# Reading a nanobody interface, swap by swap

The target is a hybrid cluster protein-associated redox disulfide domain-containing protein from the Terrabacteria group. The binding site spans helices and nearby loops, mixing acidic side chains with aromatic and aliphatic ones.

Target sequence: MEKKVTQDMIIADIIAQNPLAVDALMECGMGCITCPASQGESLAEASQVHGLDPEDVEAYVNRYLELVQP

The binder is a 123-residue nanobody, which starts as: DVQLVESGGGLVQPGGSLRLSCAASGRTSSIFLMGWFRQAPGKEREFIGAIAWRSGTIYYALSEKGRFTISRDNSKNTLYLQMNSLRPEDTAVYYCAAIVFEPHSPDGVKDYWGQGTLVTVSS

Folding the sequences together gives this model.
Amino acid sequence: MEKKVTQDMIIADIIAQNPLAVDALMECGMGCITCPASQGESLAEASQVHGLDPEDVEAYVNRYLELVQP
Amino acid sequence: DVQLVESGGGLVQPGGSLRLSCAASGRTSSIFLMGWFRQAPGKEREFIGAIAWRSGTIYYALSEKGRFTISRDNSKNTLYLQMNSLRPEDTAVYYCAAIVFEPHSPDGVKDYWGQGTLVTVSS
């Protein structure tokens, strides 16, 4: 149970369960993830909209959370 | 590649202060988060705090209560840890870590760790 965020999760659920993931995603340029239009998308879908590889974003977010919420 | 070099550790008396530095070099434009950890002999590594490199947002461990302050100097790509009111329980090797994220690179996400700097608090 090491991953806290997966690319299949819906953005709204990610925010609710891991509030610091919002910070990580905004840090890498996904500043619109709090918008109503983004709330029903998966992390993978939101990543693709921003031109980012979903697998890399998933790895980055989980690594970020591991460092700030050990 | 990114390299992290810690410095500033040493022997200090209880109640004293030290400032640790972690200088980052190499491909530092891809650093997204830097942080401090410590490990005392026989104990698990403990998170102290971190700073989001672009925004400057600072995170402290939930147990941290104001004796330690994290800061940075962007012009030198250097992370600092100011430690005040030191106690013997703070004796540990202090490590700097960084997350590097390159979203269009085959390498993607990597962490880098420094070699550590020893802090000994003893009378």

Every structure and outcome here is a computed prediction, untested by experiment. Each round edits the working design, meaning the best one so far. Numbering runs sequentially along each chain rather than by an antibody scheme, and residues belong to the nanobody unless marked as the target's.

## Round 1: Gly108 to Pro

Q: Gly108, in the CDR3 loop, only grazes target Asp56. Does proline here weaken or strengthen the association?

A: It strengthens the predicted association, and this becomes the working design. Pro108 rests against target Asp56, while His104 gains packing with target Leu52 and a backbone hydrogen bond to that same aspartate. Phe47 and Ile99 lose some packing. Proline's ring restricts the backbone, so it may steady the loop in a useful shape.

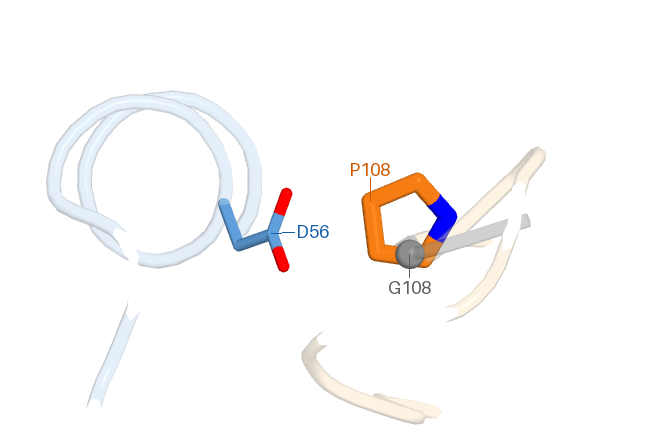
Gly108 to Pro beside target Asp56, with the old residue gray, the new one orange and target residues blue. Each close-up shows one of several predicted models, with close polar atoms joined by dashes; only those that persist from model to model count as bonds in the text.

## Round 2: Trp53 to Leu, Phe101 to Met

Q: Trp53 in CDR2 makes a backbone hydrogen bond to target Glu27, and Phe101 in CDR3 nestles among target Cys28, Asp56, Val57 and Tyr60. How do leucine and methionine compare?

A: They probably underperform by a wide margin. No reliable bound arrangement emerges. Flexible methionine may be a poor substitute for a flat ring, though either swap could be responsible.

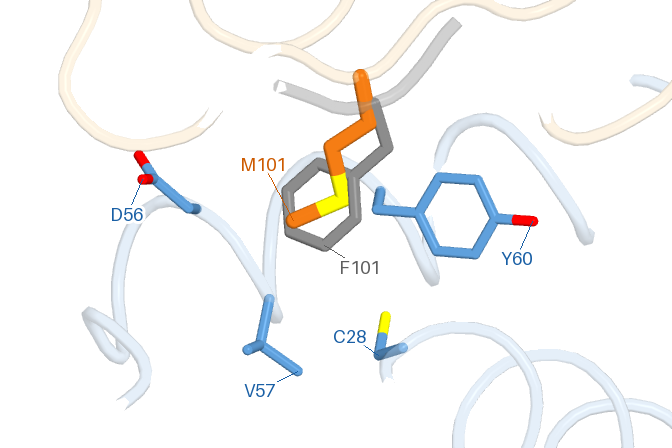
Phe101 to Met, with target Cys28, Asp56, Val57 and Tyr60.

## Round 3: Trp53 to Ala, Glu102 to Ser

Q: Trp53 bonds to target Glu27, while Glu102 in CDR3 has no lasting target contact. Would alanine and serine be a step backward?

A: No, the prediction is more like standing still, so neither is kept. Ala53 retains the backbone bond, Ser102 stays uninvolved, and Trp113 picks up target Leu67. The large ring at 53 looks dispensable, which shifts suspicion for round 2 toward Met101.

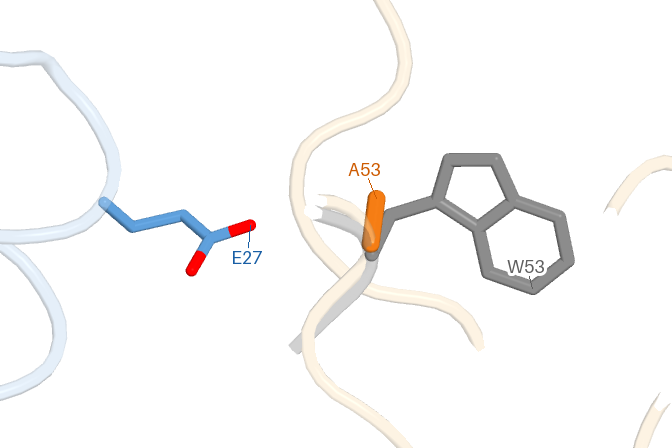
Trp53 to Ala, with target Glu27.

## Round 4: Tyr59 to Lys, Phe101 to Ile

Q: Tyr59 in CDR2 lies against target Leu20, Asp23, Tyr64 and Val68, hydrogen bonding to the aspartate and tyrosine. Phe101 sits by target Tyr60. How does this double swap stack up against the working design?

A: Far behind on predicted binding, with no trustworthy placement on the target. Removing two well-packed rings together probably costs too much.

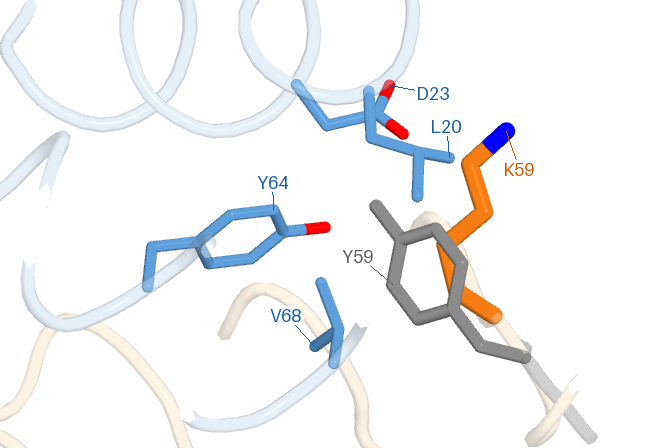
Tyr59 to Lys, with target Leu20, Asp23, Tyr64 and Val68.

## Round 5: Thr57 to Asp, Phe101 to Met

Q: Thr57 in CDR2 just brushes target Asp23, and Phe101 covers the patch around target Val57. Will the target be bound less tightly after these swaps?

A: Yes, much less tightly in the prediction, and the complex is too uncertain to read. Met101 again accompanies a large loss, although placing an acid near target Asp23 could add repulsion.

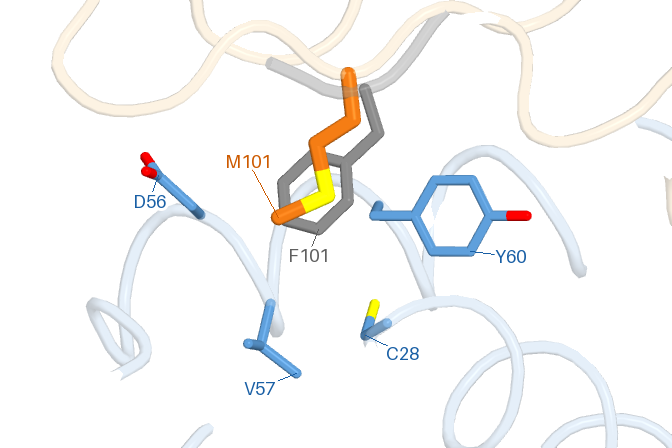
Phe101 to Met among target Cys28, Asp56, Val57 and Tyr60.

## Round 6: Arg54 to Glu, Pro108 to Gly

Q: Arg54 in CDR2 holds target Glu27 through packing and hydrogen bonds, and Pro108 leans on target Asp56. Should this count as a gain-of-binding variant?

A: No, predicted binding falls sharply, leaving no dependable contacts to inspect. Glu54 may repel target Glu27, while glycine undoes the helpful swap of round 1.

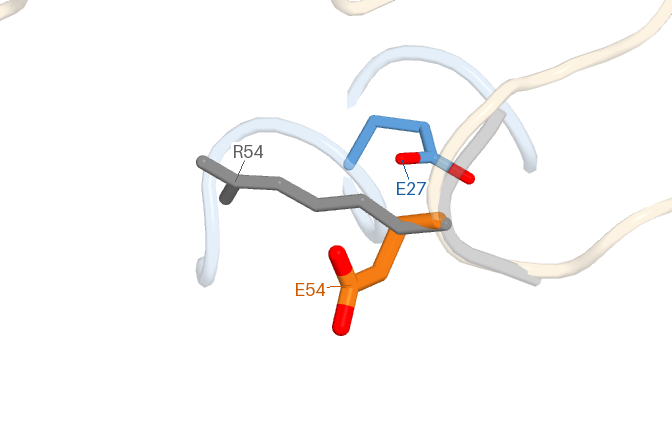
Arg54 to Glu, with target Glu27.

## Round 7: Thr57 to Lys

Q: Thr57 hardly reaches target Asp23. Does a longer, positively charged lysine weaken or strengthen the association?

A: It is predicted to do neither, and threonine stays. Lys57 packs against target Asp23 and forms a salt bridge with it, while Phe101 loses touch with target Val57. The bridge may only repay the cost of ordering lysine and displacing water.

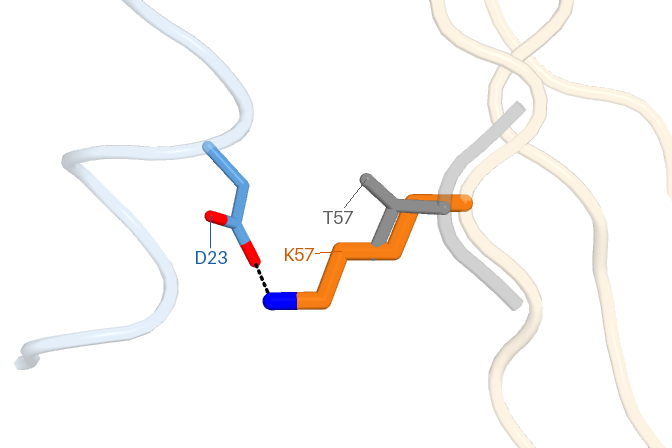
Thr57 to Lys, with target Asp23.

## Round 8: Phe101 to Trp, His104 to Arg

Q: Phe101 contacts target Cys28, Asp56, Val57 and Tyr60, while its CDR3 neighbor His104 engages target Gly51, Leu52 and Asp56. How do two larger side chains compare?

A: They probably underperform badly. Trp101 keeps the same partners and adds a hydrogen bond to target Asp56, but Arg104 makes no stable contact and Pro103 leaves target Leu52. CDR2 contacts shift too. Extra bulk at either position may distort the loop's fit.

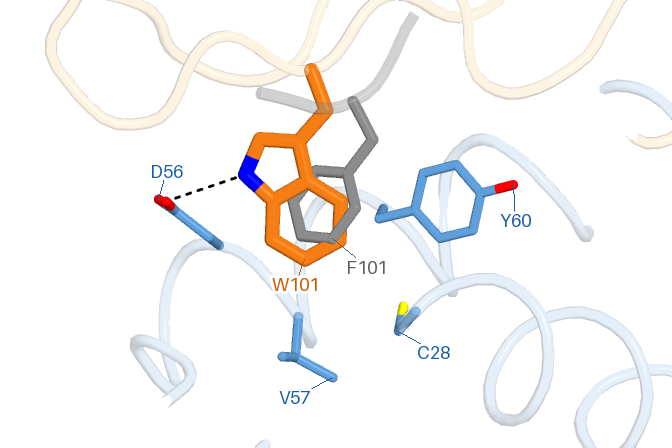
Phe101 to Trp, with target Cys28, Asp56, Val57 and Tyr60.

## Round 9: Ala52 to Tyr

Q: Ala52 in CDR2 makes only glancing contact with target Glu27 and Tyr64. Would tyrosine be a step backward?

A: Yes, predicted binding worsens. Tyr52 presses on target Asp23, Glu27 and Tyr64, hydrogen bonding to the last. Although Ile99 and Trp113 gain packing, Phe32 loses target Cys28, and Leu33 loses target Leu67 and Val68. The new ring seems to make room at CDR1's expense.

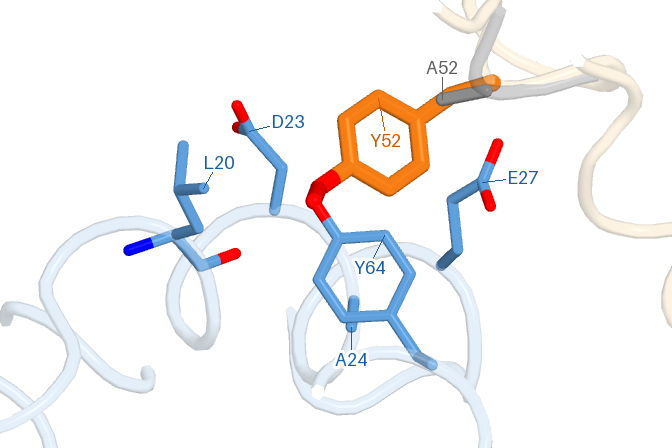
Ala52 to Tyr, with target Leu20, Asp23, Ala24, Glu27 and Tyr64.

## Round 10: Arg54 to Glu, Pro108 to Gln

Q: Arg54 sits on target Glu27, and Pro108 on target Asp56. How do glutamate and glutamine stack up against them?

A: Far behind, according to the prediction, which settles on no clear binding mode. As in round 6, charge repulsion and a looser CDR3 are both plausible, and the pairing cannot separate them.

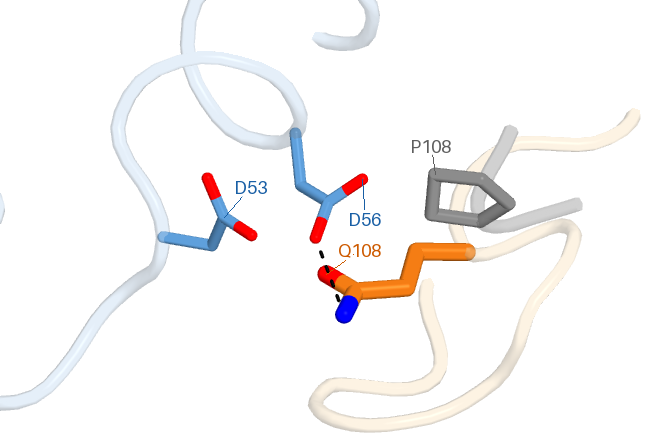
Pro108 to Gln, with target Asp53 and Asp56.

## Round 11: Phe32 to His, Arg54 to Leu

Q: Phe32 in CDR1 touches target Glu27, Cys28 and Tyr60, and Arg54 bonds to the same glutamate. Will the target be bound less tightly after these swaps?

A: No, about equally tightly as modelled, so the working design stands. His32 keeps those partners and hydrogen bonds to the backbone of target Glu27, while His104 loses contacts. Leu54 retains packing and a backbone bond with that glutamate, suggesting that position 54 needs no positive charge.

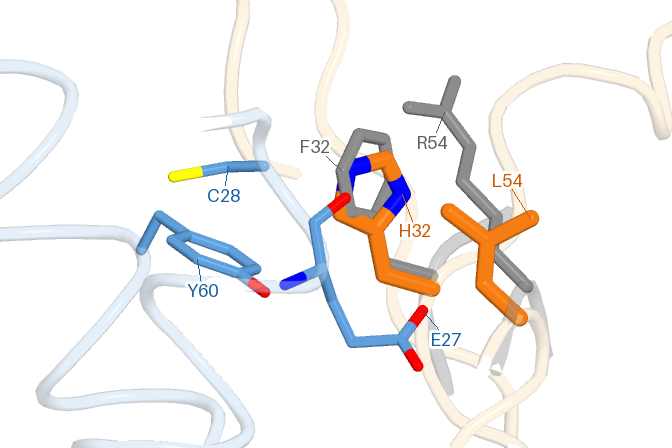
Phe32 to His and Arg54 to Leu, with target Glu27, Cys28 and Tyr60.

## Round 12: Leu33 to Met, Pro108 to Gly

Q: Leu33 in CDR1 meets the hydrophobic patch of target Tyr64, Leu67 and Val68, and Pro108 meets target Asp56. Is this a gain-of-binding variant?

A: No, it suffers a large predicted loss and has no convincing docked structure. Giving up proline probably contributes, given round 1, while methionine's share is unknown.

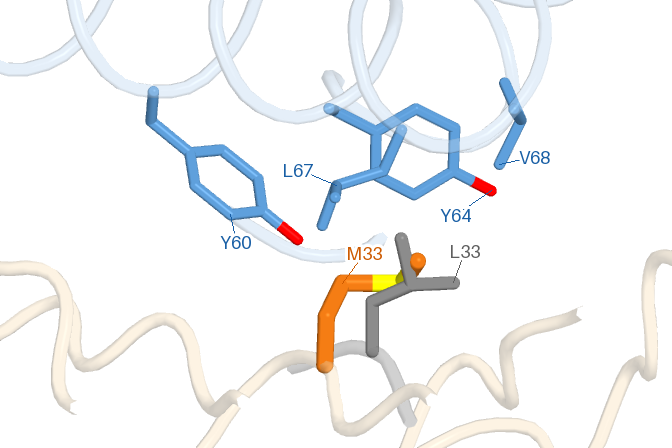
Leu33 to Met, with target Tyr60, Tyr64, Leu67 and Val68.

## Round 13: Tyr59 to Arg

Q: Tyr59 spans target Leu20 and Val68 and hydrogen bonds to target Asp23 and Tyr64. Does arginine weaken or strengthen the association?

A: Neither, by prediction, and tyrosine stays. Arg59 still touches target Leu20 and forms a salt bridge with target Asp23, but lets go of the other partners. Charge pairing may offset the lost ring contacts.

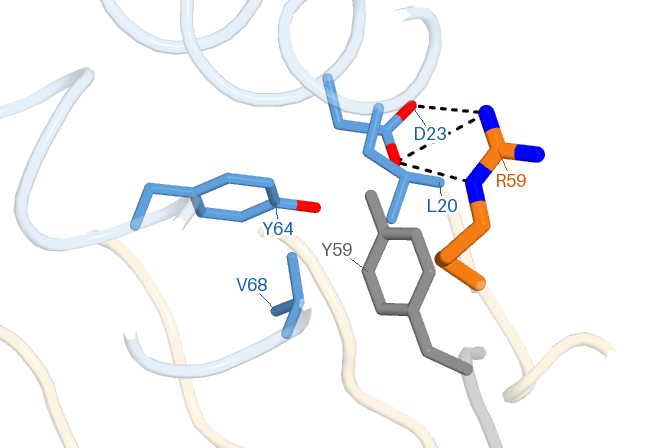
Tyr59 to Arg, with target Leu20, Asp23, Tyr64 and Val68.

## Round 14: Phe32 to Ile, Arg54 to Tyr

Q: Both old residues contact target Glu27, and Phe32 also reaches target Cys28 and Tyr60. How does this variant compare with the working design?

A: It probably matches it, and is set aside. Ile32 trades target Cys28 for target Tyr64, Tyr54 preserves the packing and backbone bond, and His104 again loses contacts. Position 54 appears to accept quite different side chains.

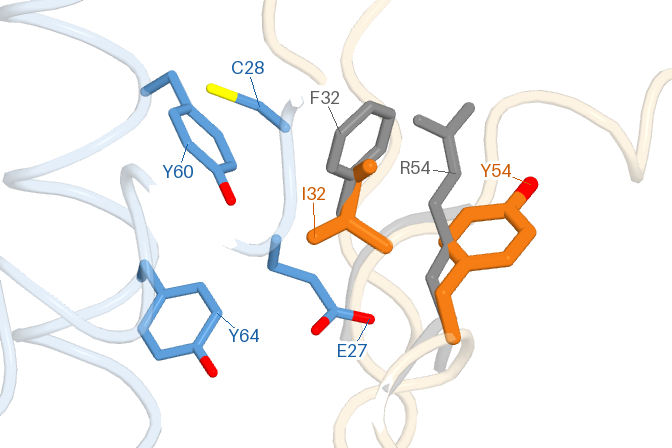
Phe32 to Ile and Arg54 to Tyr, with target Glu27, Cys28, Tyr60 and Tyr64.

## Round 15: Phe32 to Ile, Ile99 to Phe

Q: Phe32 rests on target Glu27, Cys28 and Tyr60, and Ile99 in CDR3 on target Arg63, Tyr64 and Leu67. Would exchanging their side chains be a step backward?

A: No, it is a predicted step forward, and both swaps enter the working design. Phe99 keeps isoleucine's partners and adds target Tyr60, while Ile32 contacts target Glu27, Tyr60 and Tyr64. Phe37 and Tyr59 shed some packing. Round 14 hints that the ring at 99 helps, perhaps by covering the helix more fully, but neither swap is tested alone.

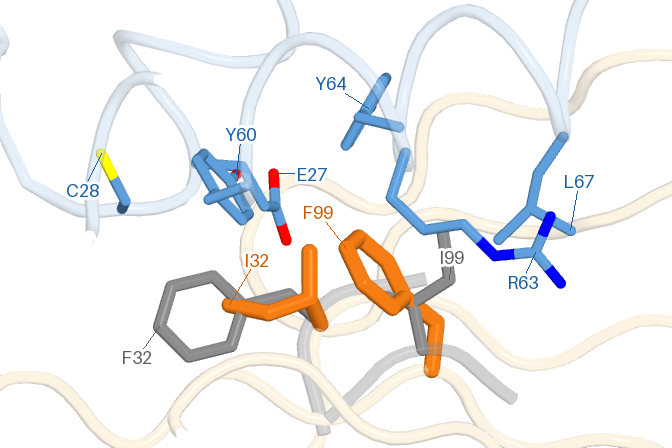
Ile99 to Phe and Phe32 to Ile, with target Glu27, Cys28, Tyr60, Arg63, Tyr64 and Leu67.

## Round 16: Tyr59 to Asn, Phe101 to Asp

Q: Tyr59 now contacts target Asp23, Tyr64 and Val68, and Phe101 remains among target Cys28, Asp56, Val57 and Tyr60. How do two small polar replacements stack up?

A: Far behind in predicted binding, with the nanobody's position left uncertain. Both rings are gone, and Asp101 would probably put a negative charge beside target Asp56.

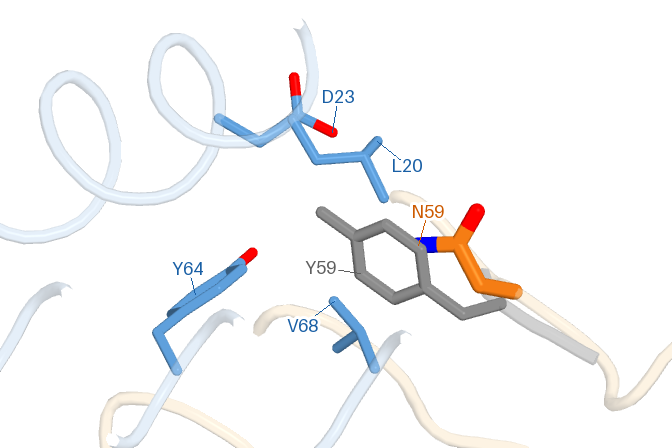
Tyr59 to Asn, overlaid on the earlier design's pose, with target Leu20, Asp23, Tyr64 and Val68.

## Round 17: Ile32 to Phe, Trp53 to Ser

Q: Ile32 touches target Glu27, Tyr60 and Tyr64, and Trp53 bonds to that glutamate through the backbone. Will the target be bound less tightly after these swaps?

A: No, it is predicted to be bound more tightly, and both are kept. Phe32 now lies on target Tyr60, Tyr64 and Leu67, a shift from its original seat. Ser53 preserves the backbone bond, and His104 gains a hydrogen bond to target Asp53, though Leu33, Ala52 and Ser55 lose contacts. Phe32 may fit differently with Phe99 present, but serine could also contribute.

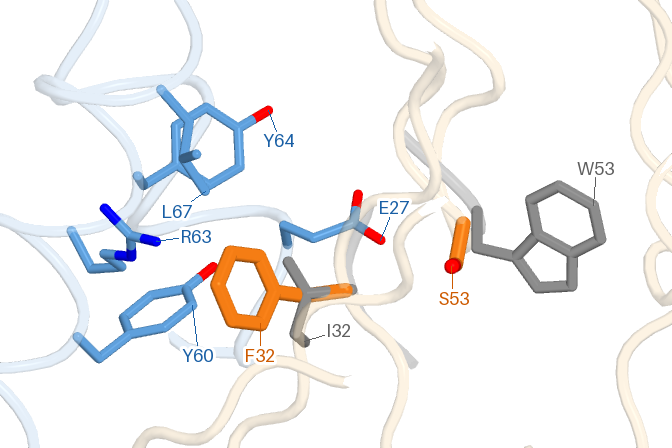
Ile32 to Phe and Trp53 to Ser, with target Glu27, Tyr60, Arg63, Tyr64 and Leu67.

## What this target wants

The round 17 design is the best overall, with a confidently modelled interface and predicted binding far ahead of the start. Its net swaps are Trp53 to Ser, Ile99 to Phe and Gly108 to Pro.

Final sequence: DVQLVESGGGLVQPGGSLRLSCAASGRTSSIFLMGWFRQAPGKEREFIGAIASRSGTIYYALSEKGRFTISRDNSKNTLYLQMNSLRPEDTAVYYCAAFVFEPHSPDPVKDYWGQGTLVTVSS

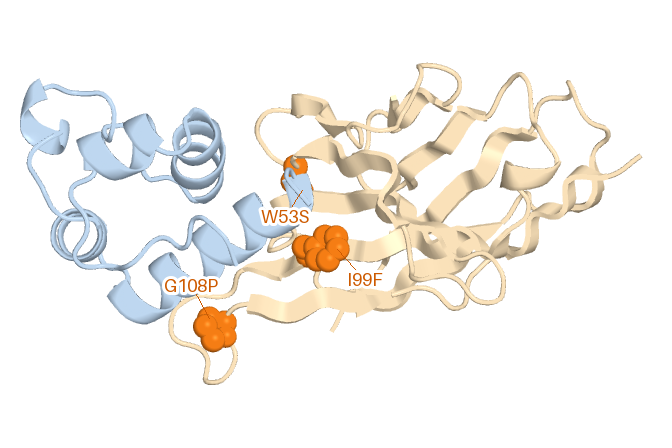
The whole final complex, with the target pale blue, the nanobody pale orange and side chains that differ from the start as orange spheres.

The predictions favor hydrophobic cover for the target helix bearing Tyr60, Tyr64 and Leu67, supplied by Phe32, Leu33, Phe99 and Val109. They also favor keeping Phe101: every variant replacing it fares far worse, though each carries a second swap. Proline at 108 is the one gain shown in isolation, and it probably helps His104 engage the target loop around Leu52.

Around the target's charged residues, the favored design pairs Asp111 with target Arg63 and Tyr59 with target Asp23, where arginine serves about as well as tyrosine. Positions 53 to 55 hold target Glu27 through backbone hydrogen bonds, which may explain why 53 can be small and 54 can be uncharged.

The predictions argue against a bulky ring at 52 and, less certainly because the swaps come paired, against acids at 54, 57 or 101 and extra bulk at 101 and 104. A new salt bridge or hydrogen bond does not by itself improve predicted binding, so judge each swap by what happens across the whole interface.